# Designing a minibinder against meromycolate extension acyl carrier protein

The target is the bacterial meromycolate extension acyl carrier protein.

Target sequence: MTNEEIREEIIDILEDIAPDEEMDDLDDEKSFRDQLELDSMDFLDIVMELRKRHRVQIPEEDYSHLASMATTVAYLEPKMRDIAKN

Starting binder: SPRIAFQIAIIGDLVDRLIDKVKNSDFSEEVKKELIDALNQIYSNMVKLAEESKDKEEVEKTNEKVIRLLKKLLEVDDEAMAKQIRALAKILQ

This is the structural model for those sequences.
């Protein structure tokens, strides 16, 4: 998956777990928590969805990389480089 | 609240199912004890939140998220389940 495809996948996951949030104006450089009403359980849900959909494993020490769209995509790119978008 | 009581009953059932999954795993007895203790703590903390909170809608929302996560824990491999039980228990302290 490309960086843009990974971004689209994260948006799709966020729409599933937080359907009341608006994703249209998301600033990729700002933290998710500053733009969306997400709590720590929502971040666990993101991690679980990535594992379920793409078998991507994110160890707990790496959760801090999921702070913004930009850092999330940068973290996931080497893990998802060889995964085809469905 | 009848809805919160129903949610707590669902959480209890999911915790019991996860305890059985842990007992039947290939984990060491020490790790099994740790995970079972963490699962019982999750349940105990949700009961405490339901009893002590004045914001019933926030309790209902939190219970919905916990139920969704516990259901996903039943569907993953044992290593992922263990990591996420620990993470969830820490969040709910």
């Amino acid at each position: 998956m490309t960086n843009e495809e990974i971004r689209e996948e994260i948006i799709d996951i966020l729409e599933d777990i937080a359907p009341d949030e608006e994703m249209d104006d998301l600033d990729d450089e700002k933290s998710f928590r500053d733009q969306l009403e997400l709590d720590s359980m929502d971040f666990l849900d993101i991690v679980m969805e990535l594992r379920k959909r793409h078998r991507v494993q994110i160890p707990e020490e790496d959760y801090s990389h999921l702070a913004s769209m930009a850092t999330t995509v940068a973290y996931l790119e080497p893990k998802m480089r060889d995964i085809a978008k469905n | 609240s009848p809805r919160i009581a129903f949610q707590i009953a669902i959480i209890g059932d999911l915790v019991d199912r996860l305890i059985d999954k842990v007992k039947n795993s290939d984990f060491s007895e020490e790790v099994k004890k740790e995970l079972i203790d963490a699962l019982n703590q999750i349940y105990s903390n949700m009961v405490k939140l339901a009893e002590e909170s004045k914001d019933k809608e926030e309790v209902e929302k939190t219970n919905e998220k916990v139920i969704r996560l516990l259901k996903k824990l039943l569907e993953v491999d044992d290593e992922a389940m263990a990591k996420q039980i620990r993470a969830l228990a820490k969040i709910l302290q």

Every structure and outcome here reflects how a prediction model sees the interface, and none is a laboratory measurement.

1. What does E75W/L92M, in binder helices 3 and 4, do to the starting design? The predicted effect is strongly negative. E75 only grazes target K52, as L92 does target M41, yet the variant cannot be placed reliably. Such light contacts do not explain the loss.

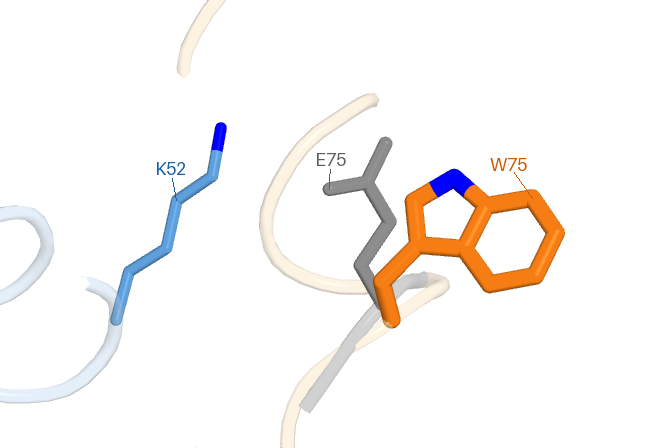
E75W near target K52, overlaid on the earlier pose, with the old side chain gray, the new one orange and target residues blue. Dashes in these pictures mark polar contacts in a single prediction; only those that persist from model to model count as bonds in the text.

2. How does L69F/I91N fare, again with one replacement in each helix? It is a far poorer predicted binder. Binder L69 rests against target M41, L44 and D45, and binder I91 against S40, M41 and L44. The variant has no dependable pose. Extra bulk or a polar amide could each disturb this largely hydrophobic patch.

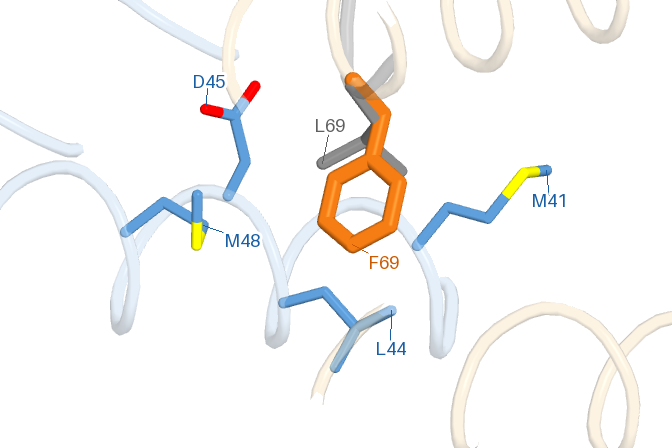
L69F overlaid on the earlier pose, with target M41, L44, D45 and M48.

3. What about K65T alone, in helix 3? It is predicted to be very harmful. The lysine forms salt bridges with target D39 and D42 and lies against M41. Threonine is short and uncharged, which probably explains why no convincing complex emerges.

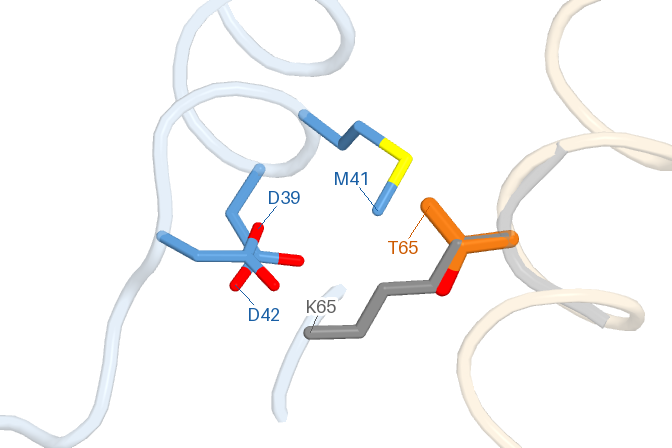
K65T overlaid on the earlier pose, with target D39, M41 and D42.

4. What follows from R68M/L73S in the same helix? The variant is far inferior by the score. Binder R68 pairs with target D42 and D45, while binder L73 touches target M48. With a positive charge and a hydrophobic side chain both gone, the placement becomes uncertain, and either loss may be responsible.

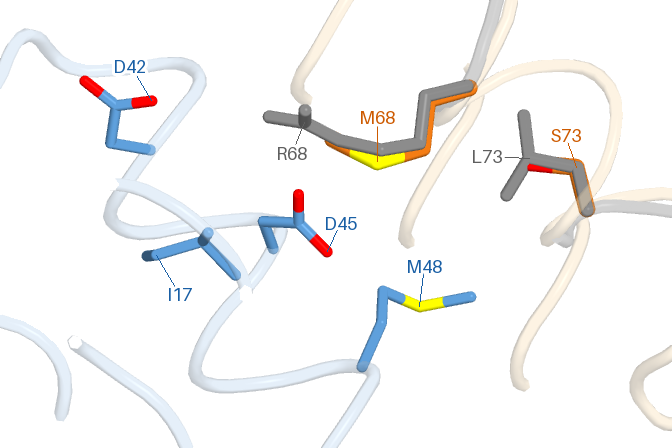
R68M/L73S overlaid on the earlier pose, with target I17, D42, D45 and M48.

5. And if helix 3 takes two tyrosines, L69Y/K72Y? The pair is predicted to be severely damaging. Binder K72 bridges to target D45 and E49 and leans on M48, while binder L69 covers target M41 and L44. No reliable pose remains, perhaps because the rings both crowd the patch and remove a useful charge.

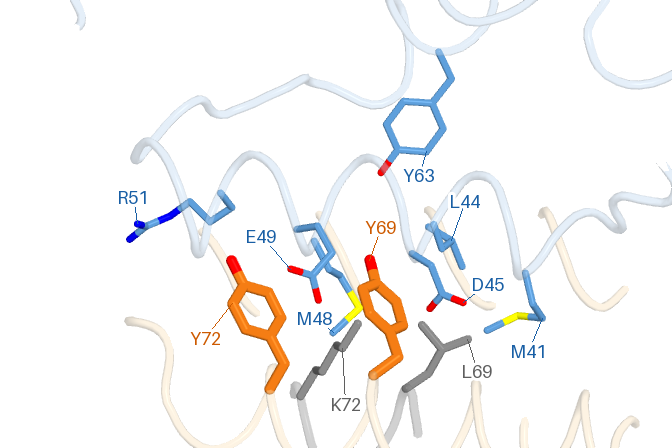
L69Y/K72Y with target M41, L44, D45, M48 and E49.

6. Where does A80E/I91N, in helix 4, lead? The predicted effect is negative, so the starting design remains the running best. Binder A80 touches target R51, which a glutamate might attract, but the pose is too uncertain to show this. As in round 2, asparagine at 91 may suit target M41 and L44 poorly, though neither round isolates it.

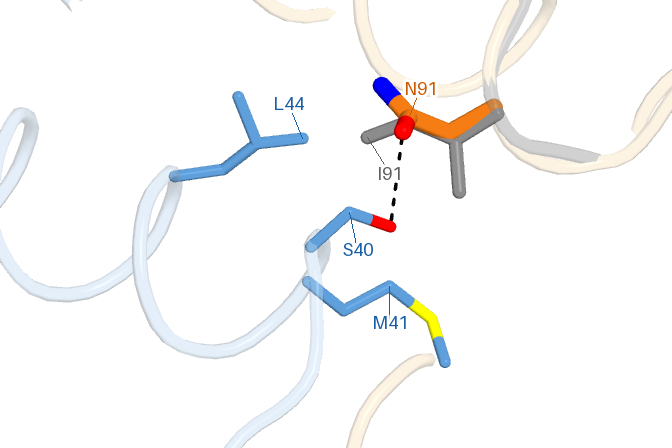
I91N with target S40, M41 and L44.

7. What happens with F27L/A87V, in a loop and helix 4? This is a far better predicted binder and becomes the running best. Binder V87 keeps alanine's contact with target L44 and also reaches E60, which gains a salt bridge from binder K90. Binder V76 and L88 lose their contacts with target M48 and M41, respectively. Valine plausibly fills the space better, but F27L may contribute even though neither residue at 27 steadily touches the target.

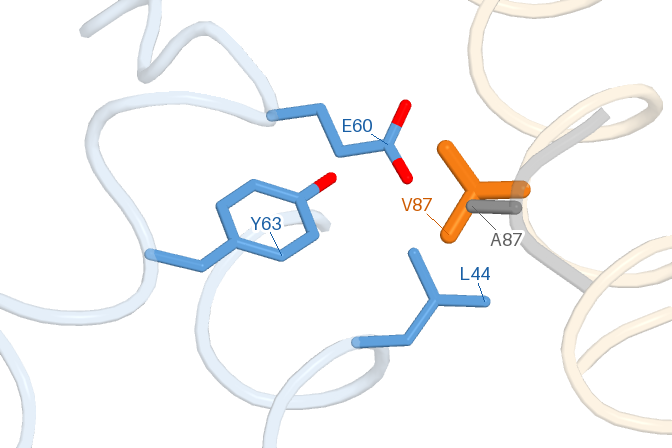
A87V with target L44, E60 and Y63.

8. How does this design respond to R68W in helix 3? The replacement is predicted to be very harmful. The arginine now bridges to target D16 and D45, whereas the tryptophan variant cannot be positioned with confidence. Together with round 4, this suggests that the acidic surface favors a positive charge here.

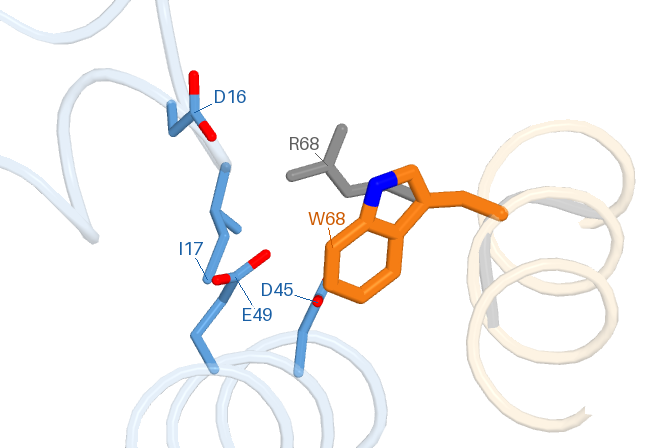
R68W overlaid on the earlier pose, with target D16, I17, D45 and E49.

9. What comes of E57A/T62S, both in helix 3? The pair is predicted to be helpful and is carried forward. Binder position 57 has no lasting target contact before or after, and 62 only brushes target M41 in both forms. Binder Q84 even loses its hydrogen bond to target Y63, so the contacts leave the gain unexplained.

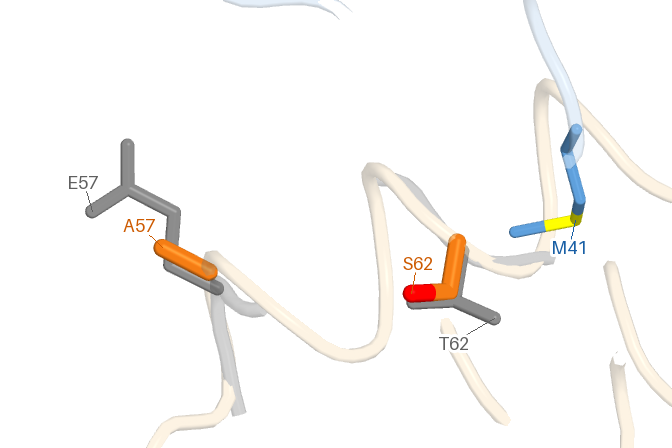
E57A/T62S with target M41.

10. What does Q84D do in helix 4? It is predicted to be highly advantageous and joins the running best. Glutamine lies against target L44 and M48, while aspartate keeps M48 and forms a salt bridge with R51, which binder D77 gives up. Binder R68 also gains a bridge to target D16 and packing against D45. This lone replacement earns the credit, probably because 84 is a good position from which to meet R51 with a negative charge.

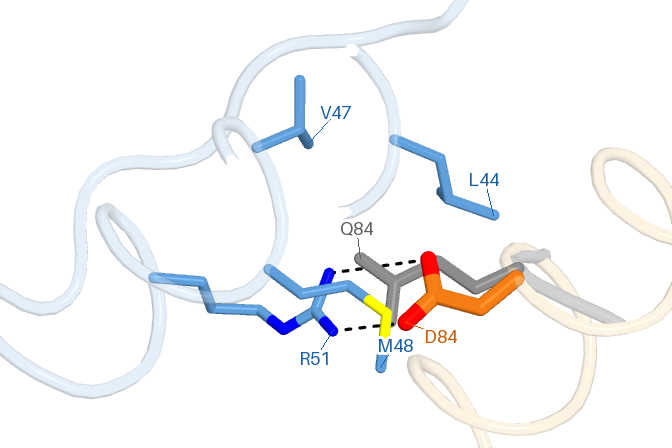
Q84D with target L44, V47, M48 and R51.

11. How about the helix 4 neighbors V87A/L88R? The predicted effect is strongly negative. Binder V87 contacts target L44 and E60, and binder L88 by now covers target M41 and L44. The variant finds no trustworthy pose. Shrinking one side chain and pushing a charge into the hydrophobic patch could both contribute.

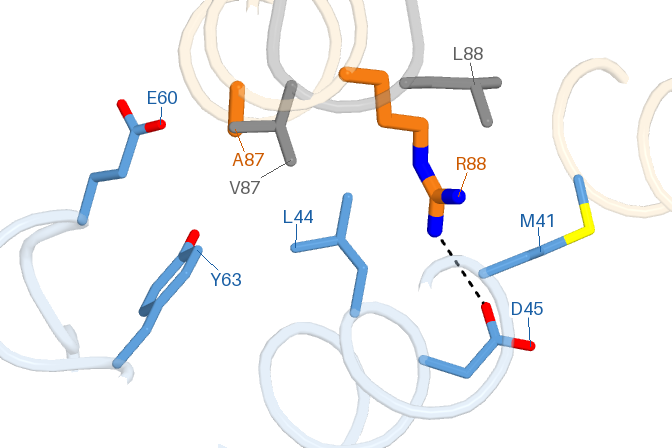
V87A/L88R with target M41, L44, D45, E60 and Y63.

12. What does L69F do by itself in helix 3? It gives a far poorer predicted binder. Phenylalanine keeps leucine's contacts with target M41 and L44 but trades D45 for M48. Binder K65 stops packing against target D39 and D42, and binder R68 loses its bridge to target D16. The ring seems to displace its neighbors, consistent with the aromatic replacements in rounds 2 and 5.

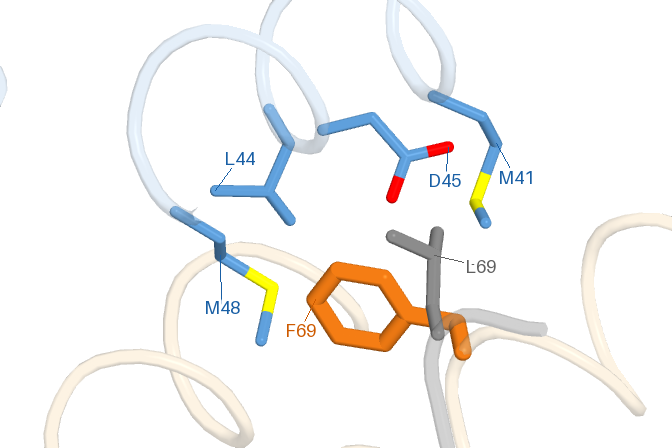
L69F with target M41, L44, D45 and M48.

13. Where does S62V/V87E, spanning helices 3 and 4, stand? It is inferior by the score. Binder position 62 still only skims target M41. Binder E87 retains target L44 but sits close to E60, a like charge. Binder K83 gains a hydrogen bond to the backbone of target I58 while approaching another like charge, R51. Binder K61 loses its bridge to target E37, and binder L92 its contact with target M41. Repulsion is a plausible cause, though S62V cannot be excluded.

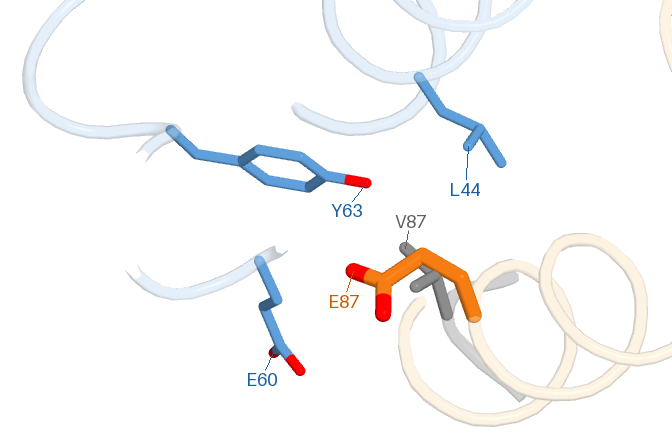
V87E with target L44, E60 and Y63.

14. What is the result of K72Y/D84M, across the same two helices? It is predicted to be very damaging. Both positions still touch target M48, but the salt bridges from binder 72 to target D45 and E49 and from binder 84 to target R51 vanish. The tyrosine instead hydrogen-bonds to target E49 and touches K52, and binder D77 returns to target R51. Binder K61 and K65 also lose contacts. The new interactions apparently cannot make up for the charge pairs.

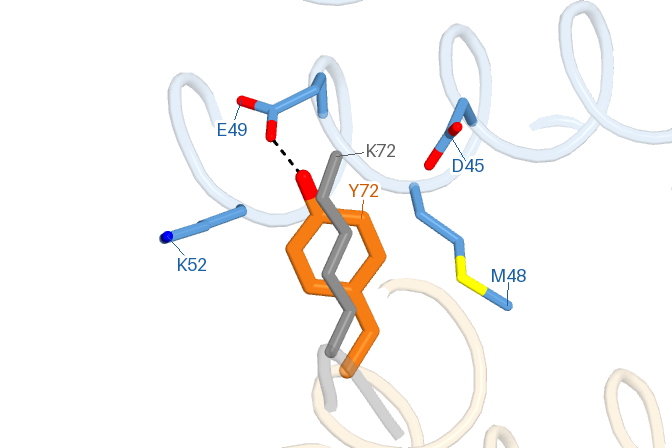
K72Y with target D45, M48, E49 and K52.

15. How does K65R/L88Q, also in helices 3 and 4, compare with the running best? It is far inferior by the score. Binder K65 lies along target D39, M41 and D42, and binder L88 on M41 and L44, but the variant's placement is unresolved. Arginine changes the shape of the charge and glutamine makes a hydrophobic position polar, so either might matter.

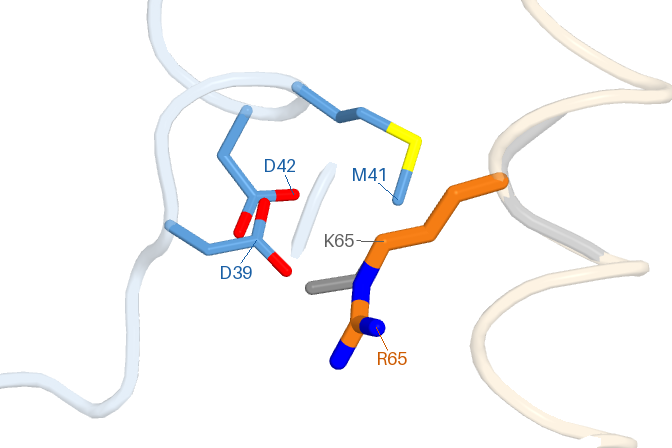
K65R overlaid on the earlier pose, with target D39, M41 and D42.

16. And with a different helix 4 partner, K65R/I91V? The predicted effect is strongly negative. Arginine keeps the bridges to target D39 and D42 but no longer packs against them, and valine keeps target S40 and M41 but falls short of L44. Binder K61 loses target E37, and binder R68 loses target I17. Shape appears to matter even when charge and hydrophobicity are preserved, although the two effects cannot be separated.

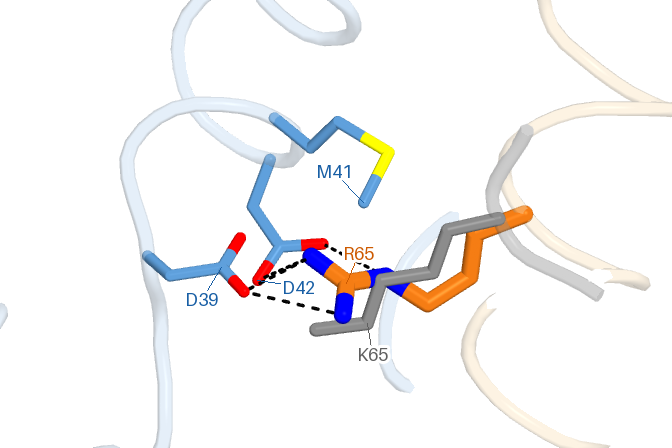
K65R with target D39, M41 and D42.

The best design overall comes from round 10. It carries F27L/E57A/T62S/Q84D/A87V and is a far better predicted binder than the start, with a confidently modelled interface.

Final binder: SPRIAFQIAIIGDLVDRLIDKVKNSDLSEEVKKELIDALNQIYSNMVKLAEESKDKAEVEKSNEKVIRLLKKLLEVDDEAMAKDIRVLAKILQ

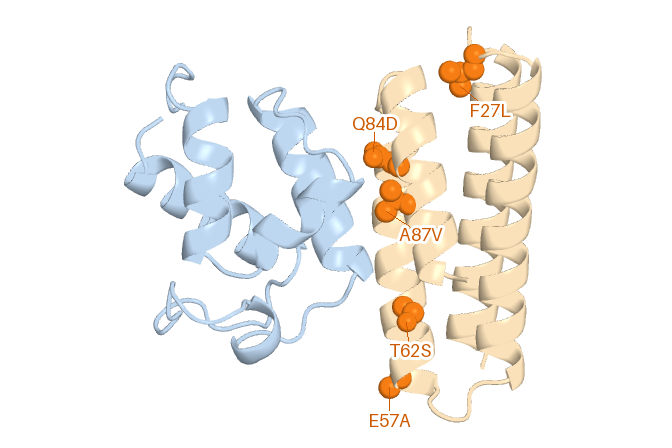
The whole final complex, with the target pale blue, the binder pale orange and side chains that differ from the start as orange spheres.

What, then, does this target want? The predictions favor a closely fitted hydrophobic center surrounded by complementary charges. Binder V66, L69, L73, V87, L88, I91 and L92 cover target M41, L44 and M48 with aliphatic side chains. On binder helix 3, K61 meets target E37, K65 meets D39 and D42, R68 meets D16 and D45, and K72 meets D45 and E49. On helix 4, binder K90 pairs with target E60, and binder D84 pairs with target R51, which binder A80 also touches.

Single replacements give the clearest support for lysine at 65, arginine at 68, leucine at 69 and aspartate at 84. The predictions disfavor aromatic bulk at 69 and loss of the positive charge at 65 or 68. Less certainly, since the evidence comes from paired replacements, they disfavor neutralizing 72 or 84, placing polar residues at 73, 88 or 91, shortening 91, and putting an acid at 87 beside target E60.